Scientist: What surface does this 94-residue minibinder cover on the DUF4939 domain-containing protein from Austropuccinia psidii MF-1?

Target: MGQLTQAVSPRDTSKSPAFKTTSMKAPDSFDGTKAYKLGGFIQSCQLIFHNDPESFFSDRKKVLYSNSFLTGRAGKWIEPYLSNISNKDPSSLLNNWQLFETQLFTLFGNPNGVRKAEQE

Starting binder: SKKISIKKILKKFEIKALKAMVKRMQKADDDEDLARHIKRIIDFLLVILEDDEDDDDNKEYRKRIIKYLKKVQKLLKDGDPEKAKEKLMKLVLN

Backbone model:
Amino acid sequence: MGQLTQAVSPRDTSKSPAFKTTSMKAPDSFDGTKAYKLGGFIQSCQLIFHNDPESFFSDRKKVLYSNSFLTGRAGKWIEPYLSNISNKDPSSLLNNWQLFETQLFTLFGNPNGVRKAEQE
Amino acid sequence: SKKISIKKILKKFEIKALKAMVKRMQKADDDEDLARHIKRIIDFLLVILEDDEDDDDNKEYRKRIIKYLKKVQKLLKDGDPEKAKEKLMKLVLN
């Protein structure tokens, strides 16, 4: 129970004890064939990020975690970016969560309707 | 020491992702599917290891793991994904 040693008050506004990462399930894999599942996949990832901000303070870590659950068509799409890991360009989805998320919706989702419903 | 383990240098969320990818790899249908899963695991681990290059405490251990992953990568390029799987599993299980 490392969280009991917080430096401020017993209840820090930046972290809630009720949402410890020990209860979080990994996202289901997303293979890119069922657009209606993409919103839930992104939501699952974002919930995990929200409950473990120390691990996910950088977009690169967010994308690294999330891409590991991409399979099928979606997995094939991300593979060239993984193979070019030194690329720091804004065009590399490894470095930019919002670009990663936007490209997933563009390629495998419903680009207009689903984003509003997914708490953007 | 005498066994190499990736888990000693990974964060908890990275271990969870690795376990999910390994589980999928172990259910691969044929050699081409297996090779694809192994490649994804290698690329994932190499990204992590490249990002931690300024971690002095694990610098030599990280270099050993990178060298090991390059050998697994070569086995894939040589068309031997079953042997690549065997070597990768030693790294992951230890």
């Amino acid at each position: 129970m490392g969280q009991l040693t917080q430096a401020v008050s017993p209840r820090d506004t930046s972290k809630s004890p009720a949402f410890k990462t020990t209860s979080m399930k990994a996202p289901d894999s997303f293979d890119g064939t069922k657009a209606y599942k993409l919103g839930g996949f992104i939501q699952s990832c974002q919930l995990i990020f929200h409950n473990d901000p120390e691990s996910f303070f950088s977009d690169r870590k967010k994308v690294l975690y999330s891409n590991s659950f991409l399979t099928g068509r979606a997995g094939k799409w991300i593979e060239p970016y993984l193979s070019n890991i030194s690329n720091k360009d804004p065009s590399s989805l490894l470095n930019n969560w919002q670009l990663f998320e936007t490209q997933l919706f563009t390629l495998f989702g419903n680009p207009n309707g689903v984003r509003k419903a997914e708490q953007e | 020491s005498k066994k190499i383990s990736i888990k000693k240098i990974l964060k908890k969320f990275e271990i969870k992702a690795l376990k999910a990818m390994v589980k999928r790899m172990q259910k691969a249908d044929d050699d081409e599917d297996l090779a694809r899963h192994i490649k994804r695991i290698i690329d994932f681990l190499l990204v992590i290891l490249e990002d931690d290059e300024d971690d002095d405490d694990n610098k030599e251990y990280r270099k050993r793991i990178i060298k090991y992953l390059k050998k697994v990568q070569k086995l894939l390029k040589d068309g031997d994904p079953e042997k690549a799987k065997e070597k990768l599993m030693k790294l992951v299980l230890n």

Colleague: A mostly helical face, where leucines and aromatic rings lie among polar and charged residues. The binder rests its first two helices there. All structures and binding effects here are computed, not measured.

Scientist: Call the best design so far the template. How would the binder mutation I48→L change engagement?

Colleague: It weakens predicted engagement. In helix 2, isoleucine touches target L64; leucine keeps that contact and adds target K61. The contacts don't explain the loss, though isoleucine's shape may fit better.

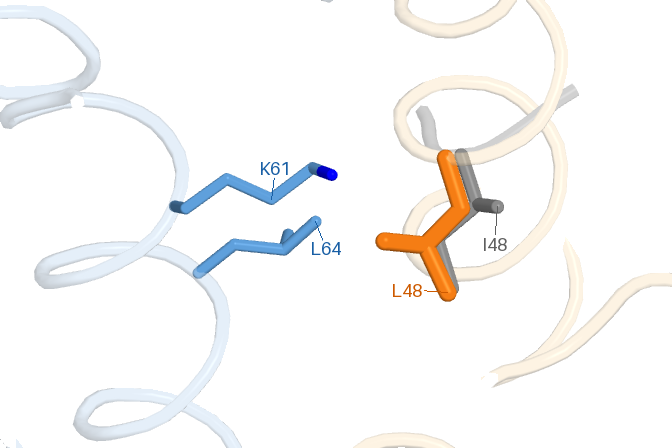
I48→L beside target K61 and L64, with the old side chain gray, the new one orange and target residues blue. These views use one predicted model apiece and draw its polar contacts as dashes; some don't hold up in repeat predictions, and the text doesn't count them.

Scientist: Should the A17→Q variant bind worse than the template?

Colleague: Yes, far worse by prediction. This helix 1 alanine sits against target Y65 and F69, while glutamine has no clearly defined placement. There is probably little room beside those rings for more than a methyl group.

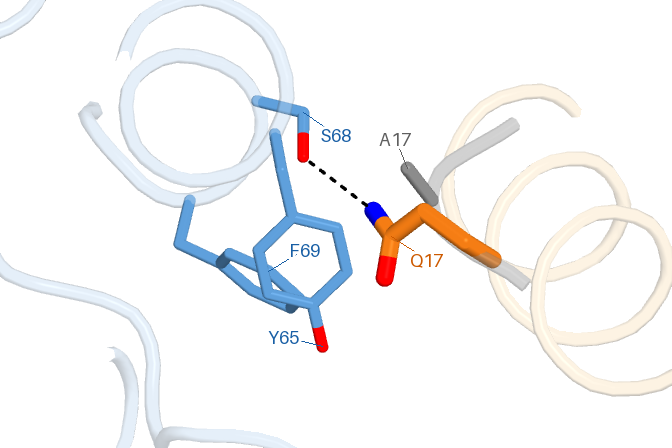
A17→Q beside target Y65, S68 and F69.

Scientist: Does E82→K weaken the interaction?

Colleague: No, the modelled interaction is essentially unaffected. Neither side chain at this helix 4 position holds a target contact, which may be why reversing the charge matters little. The template stays.

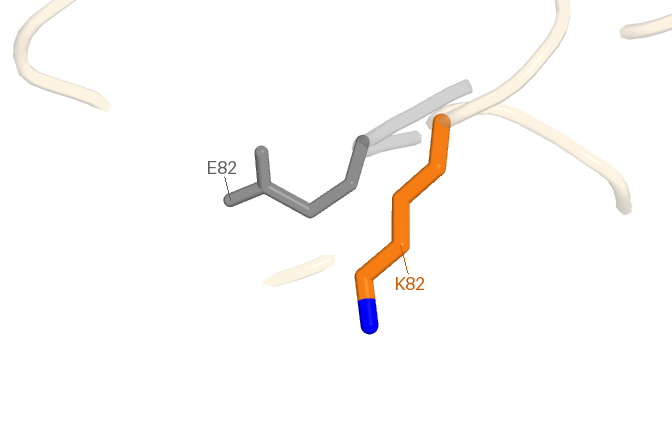
E82→K, with no target residue near enough to draw.

Scientist: How would D43→Y with I48→W change engagement?

Colleague: Predicted engagement drops sharply. In helix 2, position 43 keeps target L82 and adds I85, while position 48 keeps target L64 and adds K61. Contacts shift elsewhere too, with binder R40 no longer resting on target E79. The large rings may disturb how the helix sits, but neither can be blamed alone.

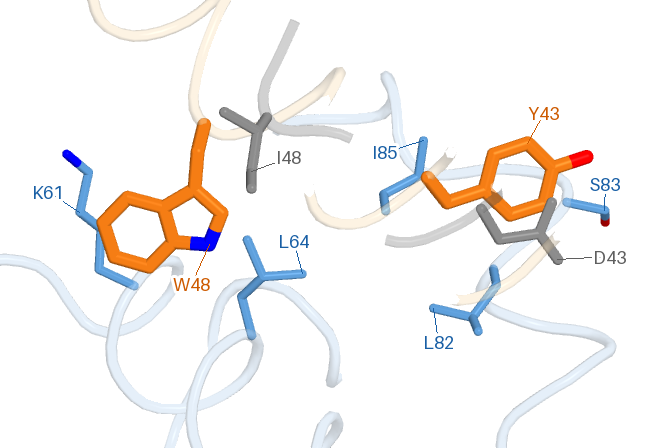
D43→Y and I48→W among target K61, L64, L82 and I85.

Scientist: Should K16→Q bind worse than the template?

Colleague: No, it is predicted to bind better, and becomes the template. The helix 1 lysine only grazes target M24. Glutamine hydrogen-bonds to the target's M24 backbone and Y65, and lies against A26. Its amide can both donate and accept hydrogen bonds, which probably suits this site.

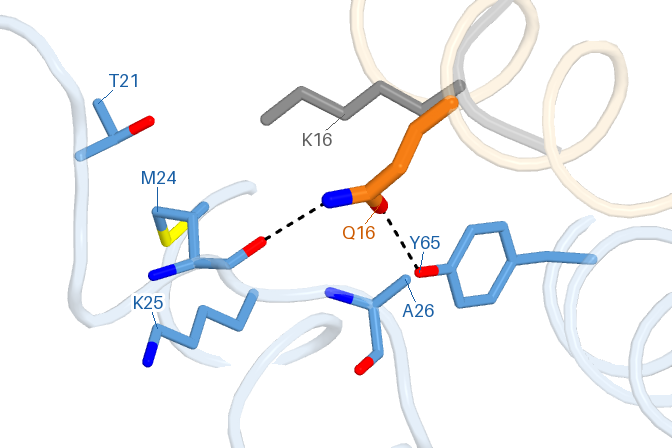
K16→Q beside target M24, A26 and Y65.

Scientist: Does F13→E with F44→M weaken the interaction?

Colleague: Yes, the computed loss is large. In helix 1, glutamate still meets target F56 and Y65 but brings negative charge near target D52. In helix 2, methionine only brushes target L64 and S68, where phenylalanine sits firmly. Repulsion and looser packing could both contribute.

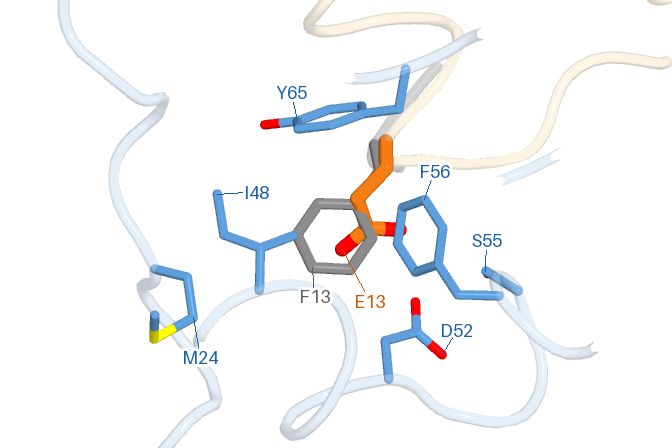
F13→E beside target D52, F56 and Y65.

Scientist: What would K7→E with V47→I do to engagement?

Colleague: They strengthen predicted engagement, and both carry forward. Loop position 7 has no stable target contact either way. Position 47, in helix 2, touches target L64 and I85 before and after. Isoleucine's extra carbon may fill that nonpolar space better, but the contacts don't show which mutation helps.

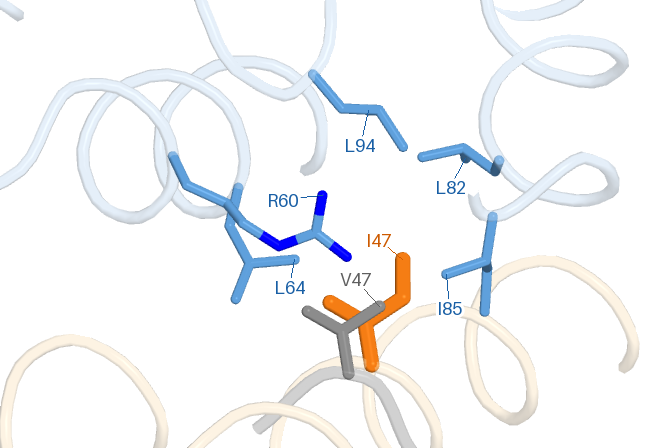
V47→I beside target L64, L82 and I85.

Scientist: Should we expect worse binding from F13→Y with D43→I?

Colleague: No, better binding is expected, and both enter the template. Tyrosine retains target F56 and Y65, trades S55 for the target's S23, M24, I48 and D52, and hydrogen-bonds to its N51 and M24 backbone. Isoleucine replaces a charge against target L82, plausibly a better match for leucine. Binder R40 loses its packing against target E79. Either mutation could supply the gain.

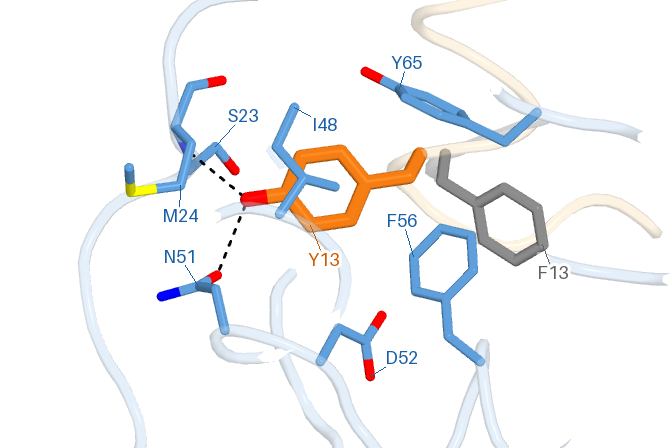
F13→Y among target M24, N51, F56 and Y65.

Scientist: Does K11→D with D30→N weaken the interaction?

Colleague: No, the prediction is about level, so the template stays. Both are loop positions, and 30 makes no lasting target contact. Position 11 exchanges contact with target S55 for a salt bridge to target K61. Binder L10 and K12 gain contacts, but binder Y13 loses its hydrogen bonds to target M24 and N51.

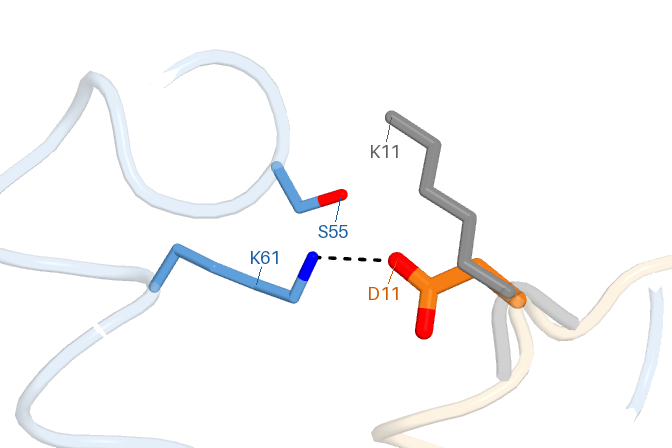
K11→D beside target S55 and K61.

Scientist: How would K11→D alone change engagement?

Colleague: Predicted engagement is essentially unchanged, as is the template. The bridge to target K61 again forms, binder K12 gains contacts, and binder Y13 loses the same hydrogen bonds. Gains and losses may cancel, and D30→N apparently adds little.

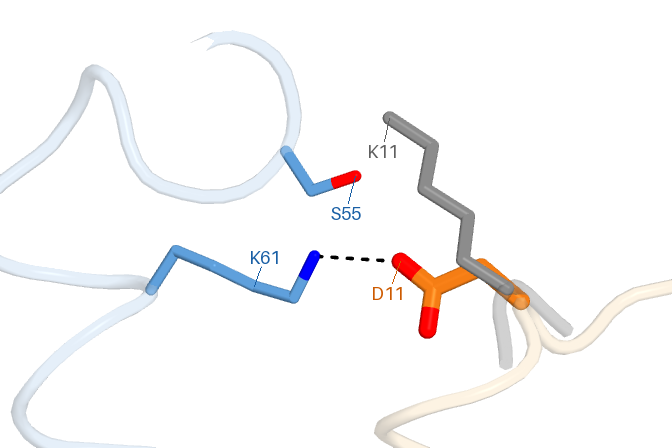
K11→D as a lone mutation, beside target S55 and K61.

Scientist: Should L46→M bind worse than the template?

Colleague: No, about the same by prediction, and it isn't kept. Both side chains only skim target I85 from helix 2, suggesting a peripheral position.

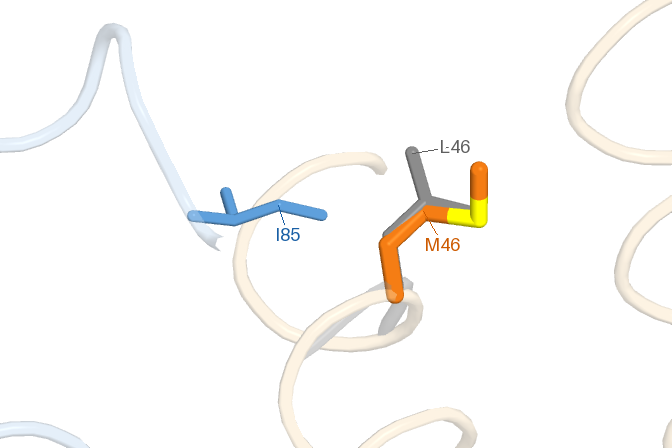
L46→M beside target I85.

Scientist: Does K12→R together with L46→M weaken the interaction?

Colleague: No, the modelled interaction hardly changes, and neither is kept. In helix 1, lysine lightly touches target S23, N51 and D52. Arginine hydrogen-bonds to target T22 and N51 and forms a salt bridge with target D52, while methionine still skims target I85. The new polar bonds may only repay the cost of displacing water and ordering a flexible side chain.

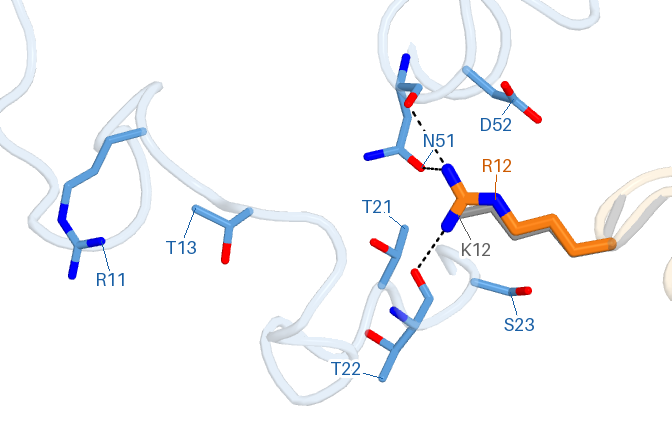
K12→R beside target T22, N51 and D52.

Scientist: How would R40→S with F44→V affect engagement?

Colleague: They greatly weaken predicted engagement. From helix 2, arginine hydrogen-bonds to the target's N67 side chain and N67 and L70 backbones, and leans on L82. Serine keeps only a faint touch of L82. Valine holds target L64 but loses S68, and binder Y13 loses its bond to target M24. Both replacements probably lack the reach, though their effects aren't separated.

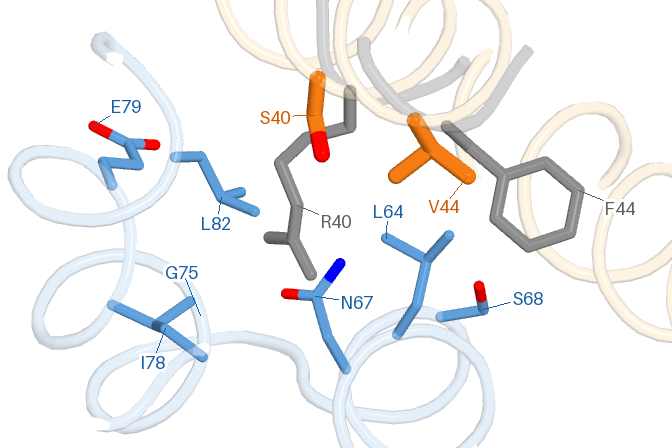
R40→S and F44→V among target L64, N67, S68 and L82.

Scientist: Should the variant with R40→N and D51→W bind worse?

Colleague: Yes, far worse in the prediction. Asparagine loses arginine's hydrogen bonds and just reaches target E79. Further along helix 2, tryptophan lies against target R60 and K88 but cannot replace aspartate's salt bridges to them. Either loss could account for the drop.

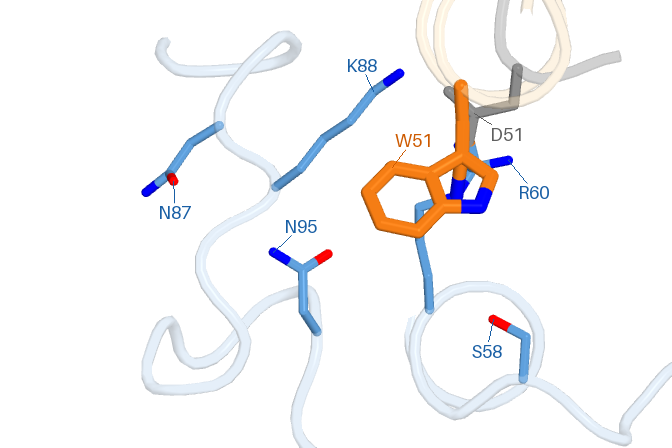
D51→W beside target R60 and K88.

Scientist: Does Y13→S with F44→L weaken the interaction?

Colleague: Yes, the computed interaction is much weaker. Serine keeps target F56 and Y65 but gives up tyrosine's wider contacts and hydrogen bonds. Leucine keeps target L64 and loses S68. Removing both rings probably leaves the interface underfilled, with each one's share unknown.

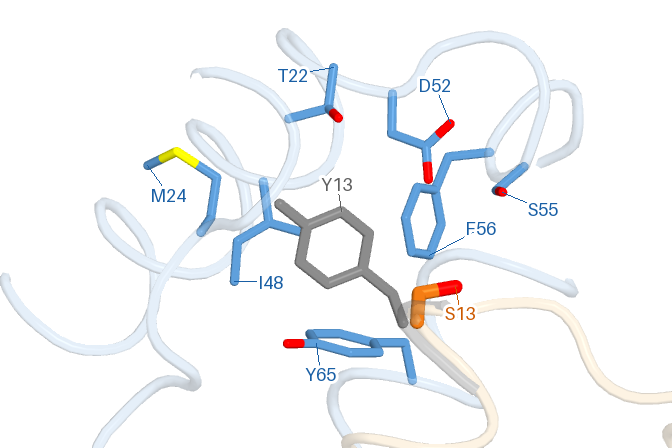
Y13→S among target M24, F56 and Y65.

Scientist: How would K11→D with Y13→H change engagement?

Colleague: Predicted engagement stays about the same, so the template stands. Aspartate bridges to target K61, while binder D52 loses its own bridge there. Histidine lacks tyrosine's bonds to target M24 and N51, but hydrogen-bonds to target D52 and still meets target F56 and Y65. Another polar ring seems acceptable, at least in this pairing.

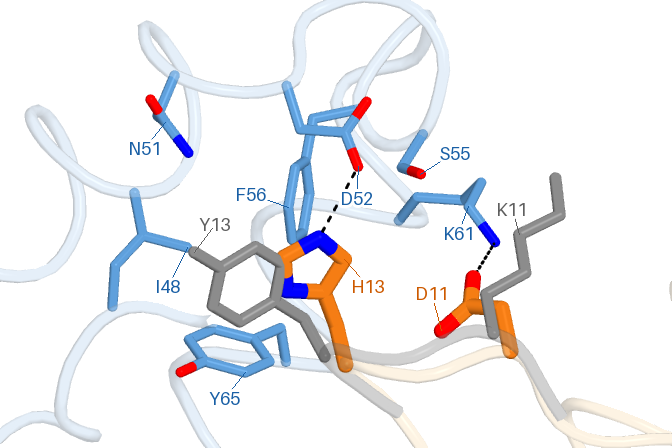
Y13→H and K11→D among target D52, F56, K61 and Y65.

Scientist: Which design is best overall?

Colleague: The one carrying K7→E, F13→Y, K16→Q, D43→I and V47→I. It is predicted to bind far better than the start, with a confidently modelled interface.

Final binder: SKKISIEKILKKYEIQALKAMVKRMQKADDDEDLARHIKRIIIFLLIILEDDEDDDDNKEYRKRIIKYLKKVQKLLKDGDPEKAKEKLMKLVLN

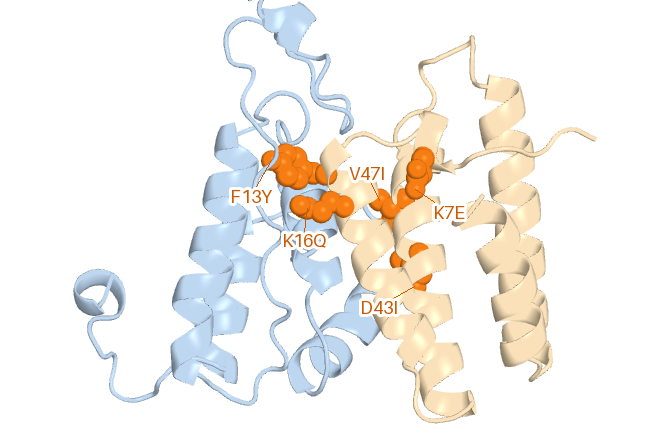
The final complex, with the target pale blue, the binder pale orange and side chains that differ from the start as orange spheres.

Scientist: What does this target want from a binder?

Colleague: On helix 1, the predictions favor a ring at 13 against target F56 and Y65, glutamine at 16 bonding to target M24 and Y65, and a small alanine at 17. Only glutamine's gain is shown in isolation.

On helix 2, they favor arginine at 40 reaching the target backbone, phenylalanine at 44 over target L64 and S68, isoleucines at 43, 47 and 48 along target L82, I85 and L64, and aspartate at 51 facing target R60 and K88. Most of that evidence comes from paired mutations.

They disfavor glutamine at 17, leucine at 48, and combinations that remove the rings at 13 and 44, shorten 40, or put large aromatics at 43 and 48. Extra salt bridges from 11 or 12 bring no clear predicted gain.